Nanobody mutations against a Mucorales BTB domain

A binder for this site had to cover greasy helical surfaces while also accommodating charged side chains and the exposed backbone of a strand, polar groups that are costly to bury without a partner. The target was a potassium channel tetramerisation-type BTB domain-containing protein from Mucorales, possibly just one domain of it. All structures and outcomes here were computed, not measured, and the predicted effects on binding may be mistaken.

Target sequence: MFETSQSTLGRDTNSLLATMFSGRHPISAESDGSYFIDRDPSHFRLVLNYLRDLRIPPTVLQDVKIRQELLQEAKYYRIDGLINILQ

Starting nanobody: QVQLVESGGGLVQAGGSLRLSCTASGRTIDLELTAWFRQAPGKEREFLATVFWSNGHTYYMDSVKGRFTISRDKGKNTVYLQMDSLKPEDTAVYYCTALQVERILVAYWGQGTQVTVSS

Structure prediction before any mutation:
Amino acid sequence: MFETSQSTLGRDTNSLLATMFSGRHPISAESDGSYFIDRDPSHFRLVLNYLRDLRIPPTVLQDVKIRQELLQEAKYYRIDGLINILQ
Amino acid sequence: QVQLVESGGGLVQAGGSLRLSCTASGRTIDLELTAWFRQAPGKEREFLATVFWSNGHTYYMDSVKGRFTISRDKGKNTVYLQMDSLKPEDTAVYYCTALQVERILVAYWGQGTQVTVSS
Repeated sequence: MFETSQSTLGRDTNSLLATMFSGRHPISAESDGSYFIDRDPSHFRLVLNYLRDLRIPPTVLQDVKIRQELLQEAKYYRIDGLINILQ
Repeated sequence: QVQLVESGGGLVQAGGSLRLSCTASGRTIDLELTAWFRQAPGKEREFLATVFWSNGHTYYMDSVKGRFTISRDKGKNTVYLQMDSLKPEDTAVYYCTALQVERILVAYWGQGTQVTVSS
């Protein structure tokens, strides 16, 4: 199921990255300039897969627990296109 | 850990072009994406464009779409930002960032490269 426009995906990607680097994100800088991001990598990977592949697998949409977890990540990053799909 | 080094900035006249490079070194396995941001004096960092390493998909902000092109060279661990039709408002420090997702989620930043567009 893929009906999201290119411009929507661009805005979703911007919202993810802006949220990660805003002053309100709980990020710890390492001595080498890298940033640890205190979010579950498995949930974050679902967001990345959506942005990279331009779709959400039916298995994710059909599993109530996974869908709810992904929706929470989408809300955290304010990813409106993904929120609209998952609601 | 990963180090990112930007290069290719400089002074250019309006209407001109520059090609920025972002080269990754260190443990670059499993980098997911590389993105370009810029920060003009007195302004917040602004996302410009991103490319995913695995499939090459790209996304652009509307402000640069059609003028900037992001691309990748996996063999060189390098991401490029081709900037055409430059305007004085493109003057900024340009930063690359990369995301790595393994057991933890880590973002890496370069130190930035200055782009100055004169009118």

Residues are numbered sequentially along each chain, not by an antibody scheme. In the starting model, the nanobody's CDR3 paired with the target strand at Tyr35 and Ile37 and covered target Met20, Phe21 and Phe44. CDR2 lay against target Leu51, Arg52 and Leu54, while Glu32 in CDR1 formed salt bridges with target Arg45 and Arg52. Each variant was built on and compared with the reference, the best design so far. All mutations were in the nanobody.

Variant 1. Ile104→Phe and Leu105→Tyr, both in CDR3, left the modelled interface essentially unchanged. Phe104 rested on target Phe36, as isoleucine had. Tyr105 kept the backbone hydrogen bond to target Ile37 and reached further, to Pro41, Arg45 and Leu48, but the wider coverage brought no evident gain. The starting design remained the reference.

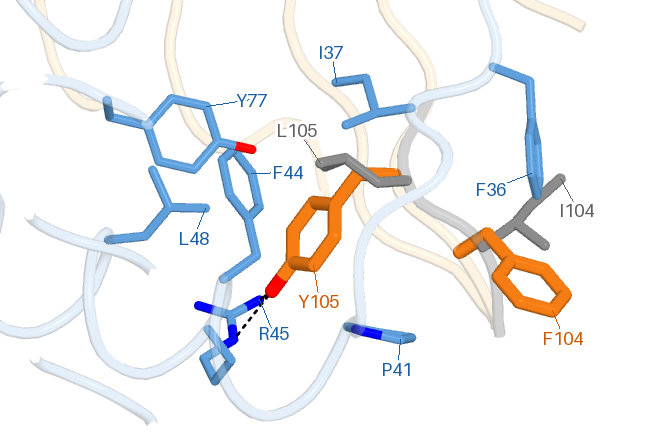
Leu105→Tyr and Ile104→Phe near target Phe36, Ile37 and Phe44, with old side chains gray, new ones orange and target residues blue. Throughout, dashed lines are the polar contacts of just the one model drawn; only those that persist from model to model count as bonds in the text.

Variant 2. The CDR3 pair Glu102→Tyr and Tyr108→Phe was predicted to make little difference to stability. Glu102 had only grazed target Pro41, and tyrosine found no lasting partner. Phe108 preserved the packing on target Ser34, suggesting that the original hydroxyl contributed little.

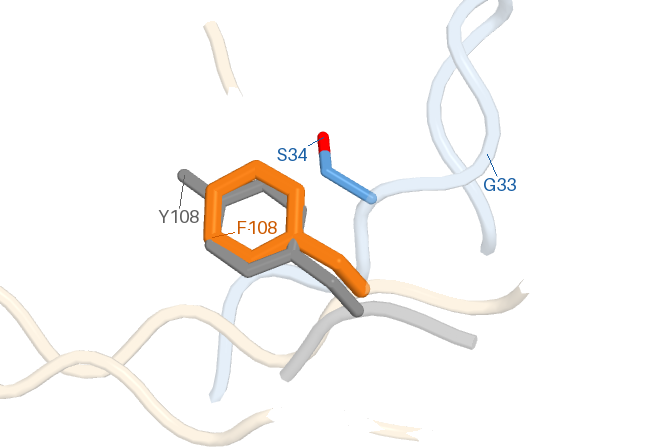
Tyr108→Phe beside target Gly33 and Ser34.

Variant 3. With Val101→Leu and Leu105→Phe in CDR3, the modelled interface held level. Valine's packing on target Phe44 and Arg45, and its backbone hydrogen bond to Arg45, dwindled to a marginal touch. Phe105 spread onto target Pro41, Arg45 and Leu48, so a gain and a loss may have cancelled.

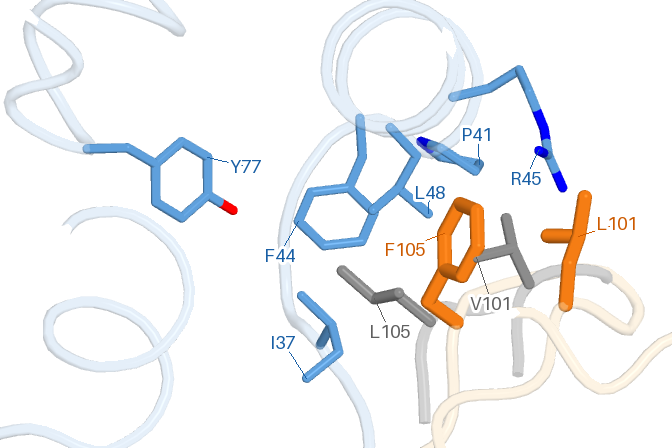
Leu105→Phe and Val101→Leu near target Pro41, Phe44, Arg45 and Leu48.

Variant 4. Val106→Lys with Ala107→Leu was predicted neither to stabilize nor to destabilize the complex. In CDR3, Lys106 turned a marginal position into a salt bridge with target Asp32, and Leu107 added target Met20 to alanine's contact with Phe21. Exposed salt bridges often yield little, and in CDR2 Asn55 lost its hydrogen bond to the target Arg52 backbone.

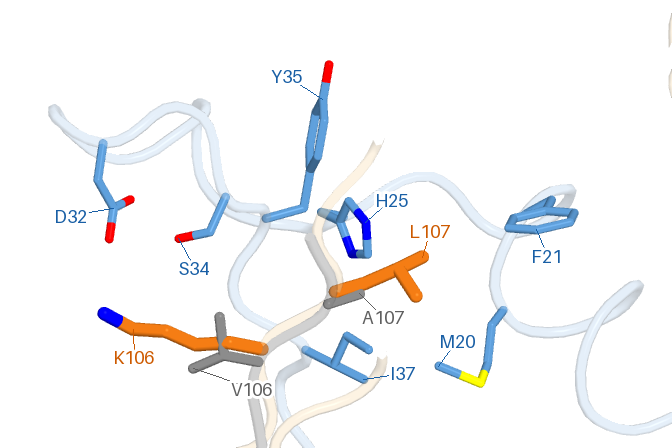
Ala107→Leu and Val106→Lys with target Met20, Phe21, Asp32 and Tyr35.

Variant 5. Tyr59→Leu in CDR2 and Leu105→Glu in CDR3 had no clear effect on predicted stability. Tyrosine had covered target Leu9, Gly10, Thr13 and Leu54 and hydrogen-bonded to the Leu51 backbone, whereas leucine reached only Leu9. Glu105 left target Phe44 for Phe36 but kept its backbone bond to Ile37. A new salt bridge from nanobody Asp62 to target Arg11 may have offset these losses.

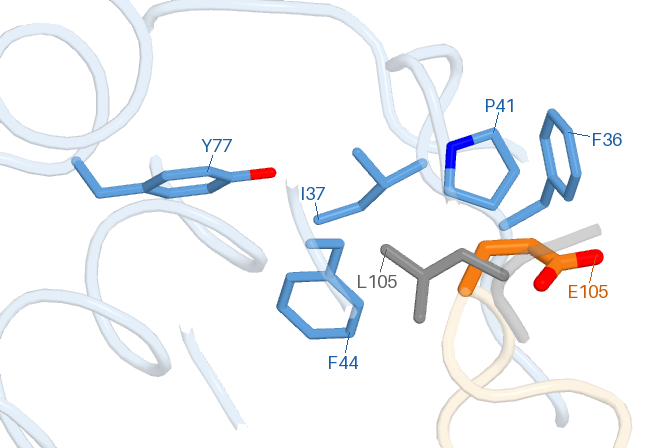
Leu105→Glu among target Phe36, Ile37 and Phe44.

Variant 6. After Asn55→Trp in CDR2 and Ala107→Tyr in CDR3, the modelled interface was about as good as before. Tyr107 packed broadly around target Met20, Phe21 and Ile37, adding hydrogen bonds to His25 and the Met20 backbone. Trp55 traded asparagine's bond to the target Arg52 backbone for packing, and nanobody Glu32 lost its salt bridge to that arginine. One region may have paid for the other.

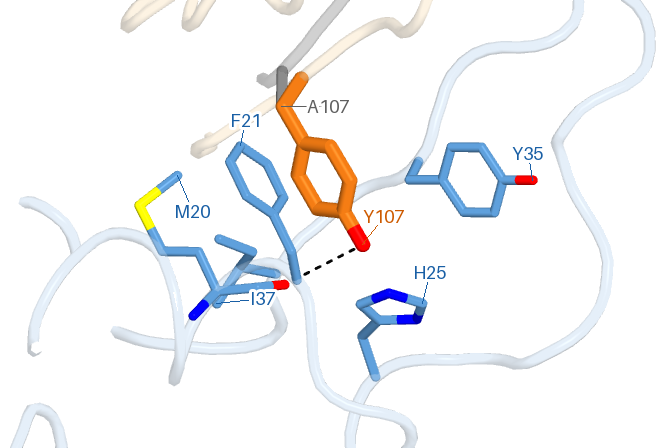
Ala107→Tyr with target Met20, Phe21, His25 and Tyr35.

Variant 7. Predicted stability scarcely moved with Thr97→Arg and Val101→Phe in CDR3. Arg97 stayed on target Phe21 and added hydrogen bonds to Tyr35 and the Leu17 backbone. Phe101 extended to target Pro41 and Leu48 but lost the backbone bond to Arg45. Burying a charge in such greasy surroundings may have cost what the new contacts earned.

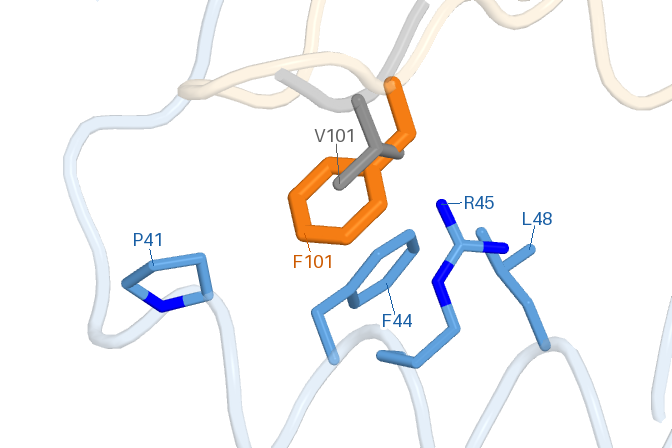
Val101→Phe against target Pro41, Phe44, Arg45 and Leu48.

Variant 8. Tyr59→Ser in CDR2, combined with Tyr108→Lys in CDR3, produced a comparable modelled interface. Serine retained only the contact with target Leu9. Lys108 still packed on target Ser34 and gained a salt bridge to Asp32, which may have compensated, unless the tyrosine at 59 mattered little in this background.

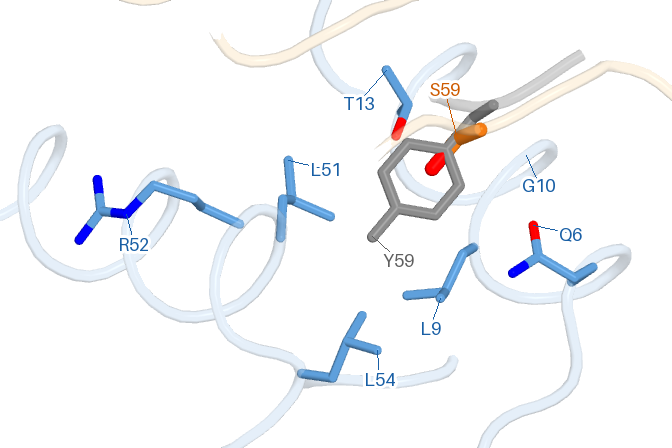
Tyr59→Ser near target Leu9, Gly10, Thr13 and Leu51.

Variant 9. His57→Arg in CDR2 and Ala107→Leu in CDR3 were predicted to stabilize the complex. Arg57 kept histidine's hydrogen bond to the target Arg52 backbone and its packing on Leu54, and also lay against Arg52 itself, as arginines can despite their like charges. Leu107 kept alanine's partners, target Phe21 and the Tyr35 backbone. Leucine had brought no net gain in variant 4, which hinted at a role for Arg57, but neither mutation was tested alone. Both were carried into the new reference.

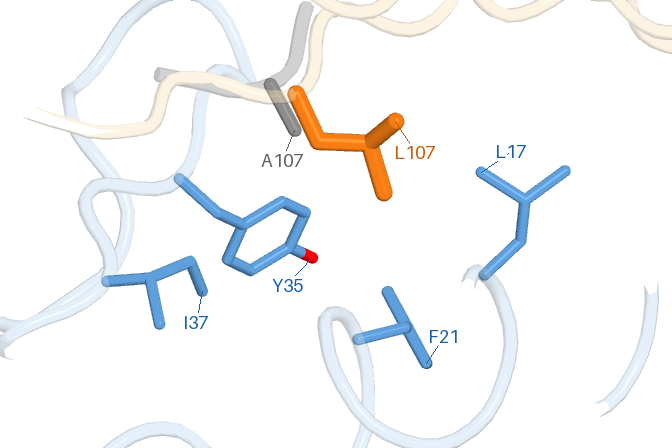
Ala107→Leu near target Leu17, Phe21, Tyr35 and Ile37.

Variant 10. With Leu33→Ile in CDR1 and Arg57→Lys in CDR2, the modelled interface deteriorated sharply. Ile33 firmed up a faint contact with target Leu48. Lys57 held the bond to the target Arg52 backbone but no longer packed on Arg52 or Leu54, and nanobody Asn55 lost its hydrogen bond. Positive charge alone was apparently not enough at 57, although Ile33 may have shared in the damage.

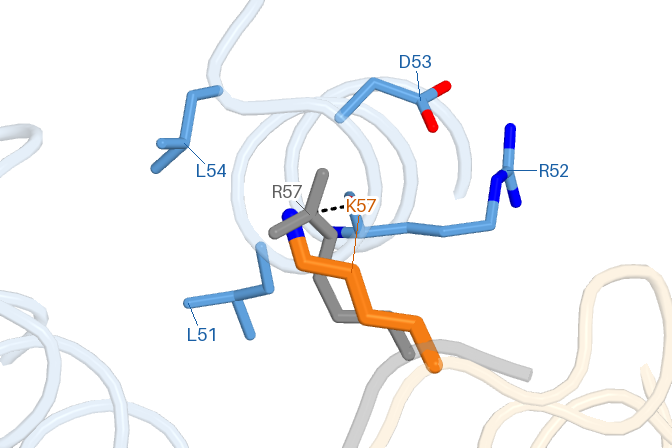
Arg57→Lys beside target Leu51, Arg52, Asp53 and Leu54.

Variant 11. Tyr59→Phe in CDR2 and Glu102→Tyr in CDR3 were predicted to destabilize the complex strongly. Position 102 remained peripheral. Without the hydroxyl, residue 59 lost its bond to the target Leu51 backbone and shifted from Gln6, Leu9 and Gly10 to Thr13. That seemed the likelier cause, yet leucine and serine had shed the same bond without net penalty in the earlier background, so the contacts did not fully explain the result.

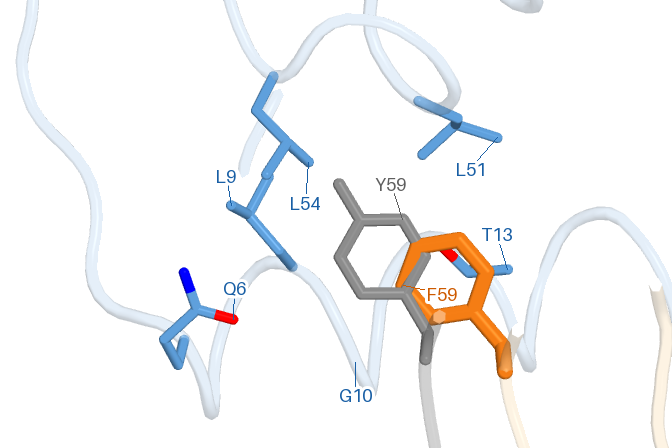
Tyr59→Phe with target Gln6, Leu9, Thr13 and Leu51.

Variant 12. Leu99→Val and Leu105→Ile, both in CDR3, improved the modelled interface. Although smaller, Val99 added target Phe21 to its contacts with Met20 and Phe44. Ile105 kept its hold on target Ile37, Pro41 and Phe44 and added Arg39. Nanobody Thr97 and Leu107 also gained packing, on target Phe21 and Ile37 respectively. The two β-branched side chains, which suit extended backbones, may together have seated the loop more snugly. This variant became the reference.

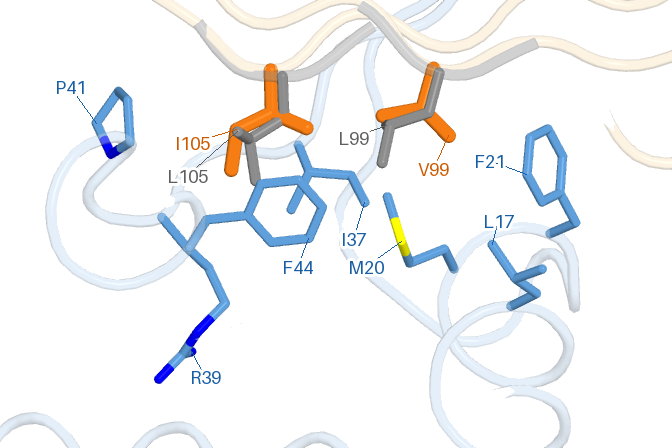
Leu105→Ile and Leu99→Val among target Met20, Phe21, Ile37, Arg39 and Phe44.

Variant 13. The modelled interface deteriorated with the CDR3 mutations Arg103→Ala and Leu107→Ile. Residue 103 merely brushed target Pro41 in either form. Ile107 kept leucine's contacts and added packing on target Tyr35, but nanobody Val99 lost touch with target Phe21. Branching at 107 may have disturbed its neighbour's fit, though a cost from removing the arginine could not be excluded.

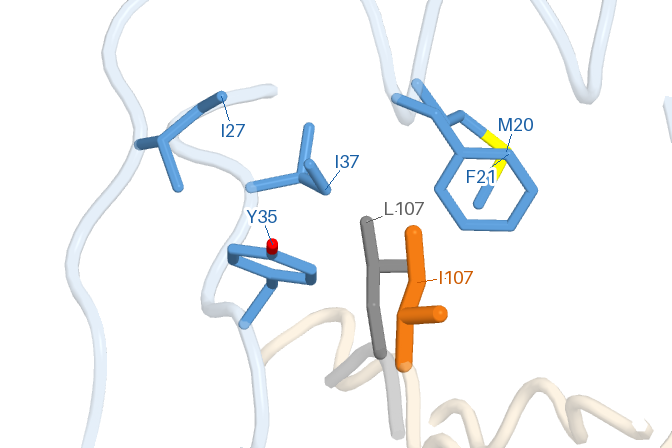
Leu107→Ile near target Met20, Phe21, Tyr35 and Ile37.

Variant 14. A large destabilization was predicted for Asn55→Phe and Arg57→His in CDR2. Both original residues had hydrogen-bonded to the target Arg52 backbone. Phe55 could only pack on that arginine, and His57 hardly reached it. Nanobody Glu32 and Phe52 also lost their contacts with it, suggesting that the network around this target residue had unravelled.

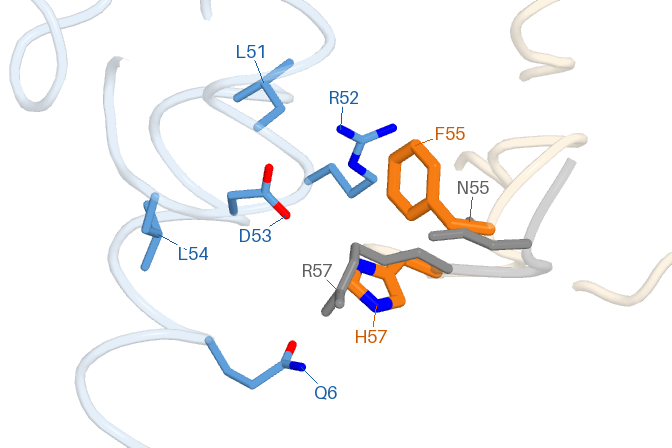
Arg57→His and Asn55→Phe around target Arg52, Asp53 and Leu54.

Variant 15. Arg57→Phe in CDR2 with Thr97→Ile in CDR3 left predicted stability roughly where it was. Phe57 gave up arginine's hydrogen bond and nearly all its packing. Ile97 moved from target Phe21 to Leu17, and contacts from the nanobody framework rearranged nearby. Either that repacking compensated, or Arg57 was dispensable while Asn55 still bonded to target Arg52. The reference stood.

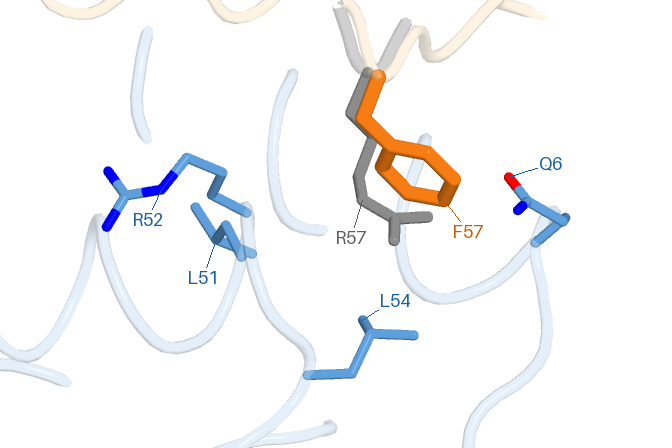
Arg57→Phe near target Leu51, Arg52 and Leu54.

Variant 16. Val99→Gly and Leu107→Ile in CDR3 made the modelled interface deteriorate markedly. Glycine lost all of valine's packing on target Met20, Phe21 and Phe44, while Ile107 made the same contacts as in variant 13. The steeper decline here pointed to a cavity or a looser backbone at 99.

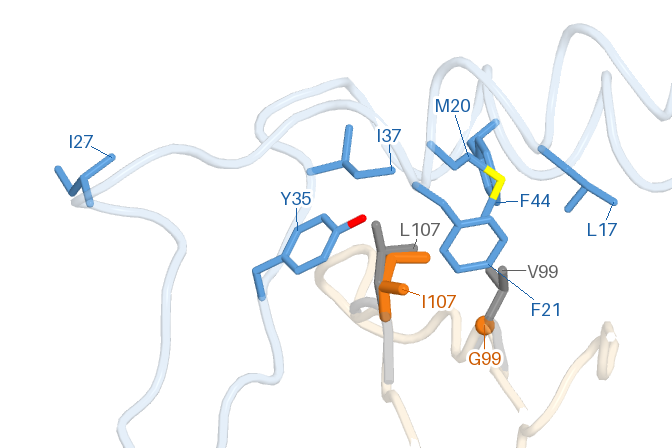
Leu107→Ile and Val99→Gly with target Met20, Phe21, Tyr35 and Phe44.

Variant 17. Phe52→Leu and Asn55→Phe in CDR2 were predicted to destabilize the complex severely. The ring at 52 had rested on target Leu51 and Arg52, where leucine made no stable contact. Phe55 again lacked the hydrogen bond, and nanobody Glu32 again lost its salt bridge to target Arg52. Trp55 had incurred similar losses without net harm in variant 6, so the damage probably depended on the accompanying changes too.

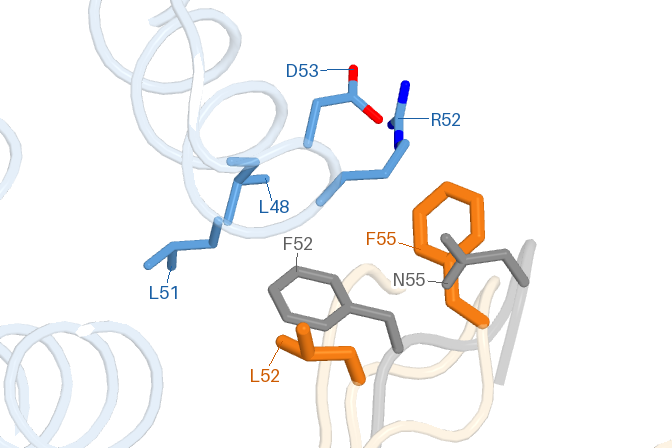
Asn55→Phe and Phe52→Leu beside target Leu48, Leu51 and Arg52.

The best design overall was variant 12, carrying His57→Arg, Leu99→Val, Leu105→Ile and Ala107→Leu. Its complex was modelled with confidence and predicted to be far more stable than the starting one.

Final nanobody: QVQLVESGGGLVQAGGSLRLSCTASGRTIDLELTAWFRQAPGKEREFLATVFWSNGRTYYMDSVKGRFTISRDKGKNTVYLQMDSLKPEDTAVYYCTAVQVERIIVLYWGQGTQVTVSS

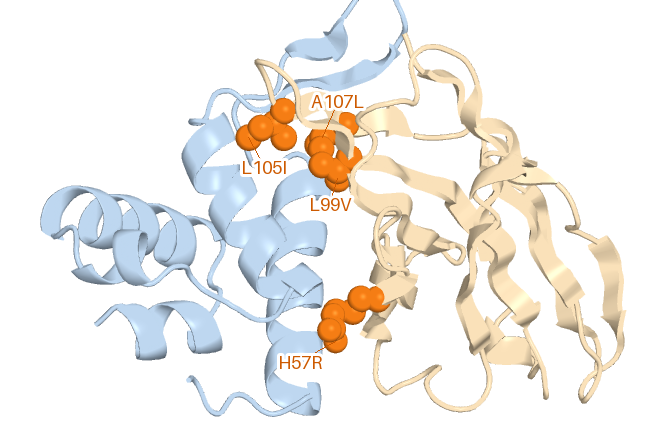
The final complex, with the target pale blue, the nanobody pale orange and side chains that differ from the start as orange spheres.

On the target's hydrophobic patch of Met20, Phe21, Ile37 and Phe44, the predictions favored aliphatic side chains: Val99, Ile105 and Leu107 in the nanobody, with the backbones of 105 and 107 paired to the target strand. Larger aromatics in CDR3 and new salt bridges to target Asp32 brought no net gain in the combinations tried.

Around target Leu51 and Arg52, the predictions favored a mixed network from the nanobody: an acid at 32, an aromatic ring at 52, and hydrogen-bond donors for the target backbone in Asn55, Arg57 and Tyr59, although phenylalanine at 57 was tolerated once. They argued against glycine at 99, isoleucine at 107, leucine at 52, lysine at 57, phenylalanine at 55 or 59, and removing both donors at 55 and 57 together. Because mutations always came in pairs, each of these single-position preferences remained an inference.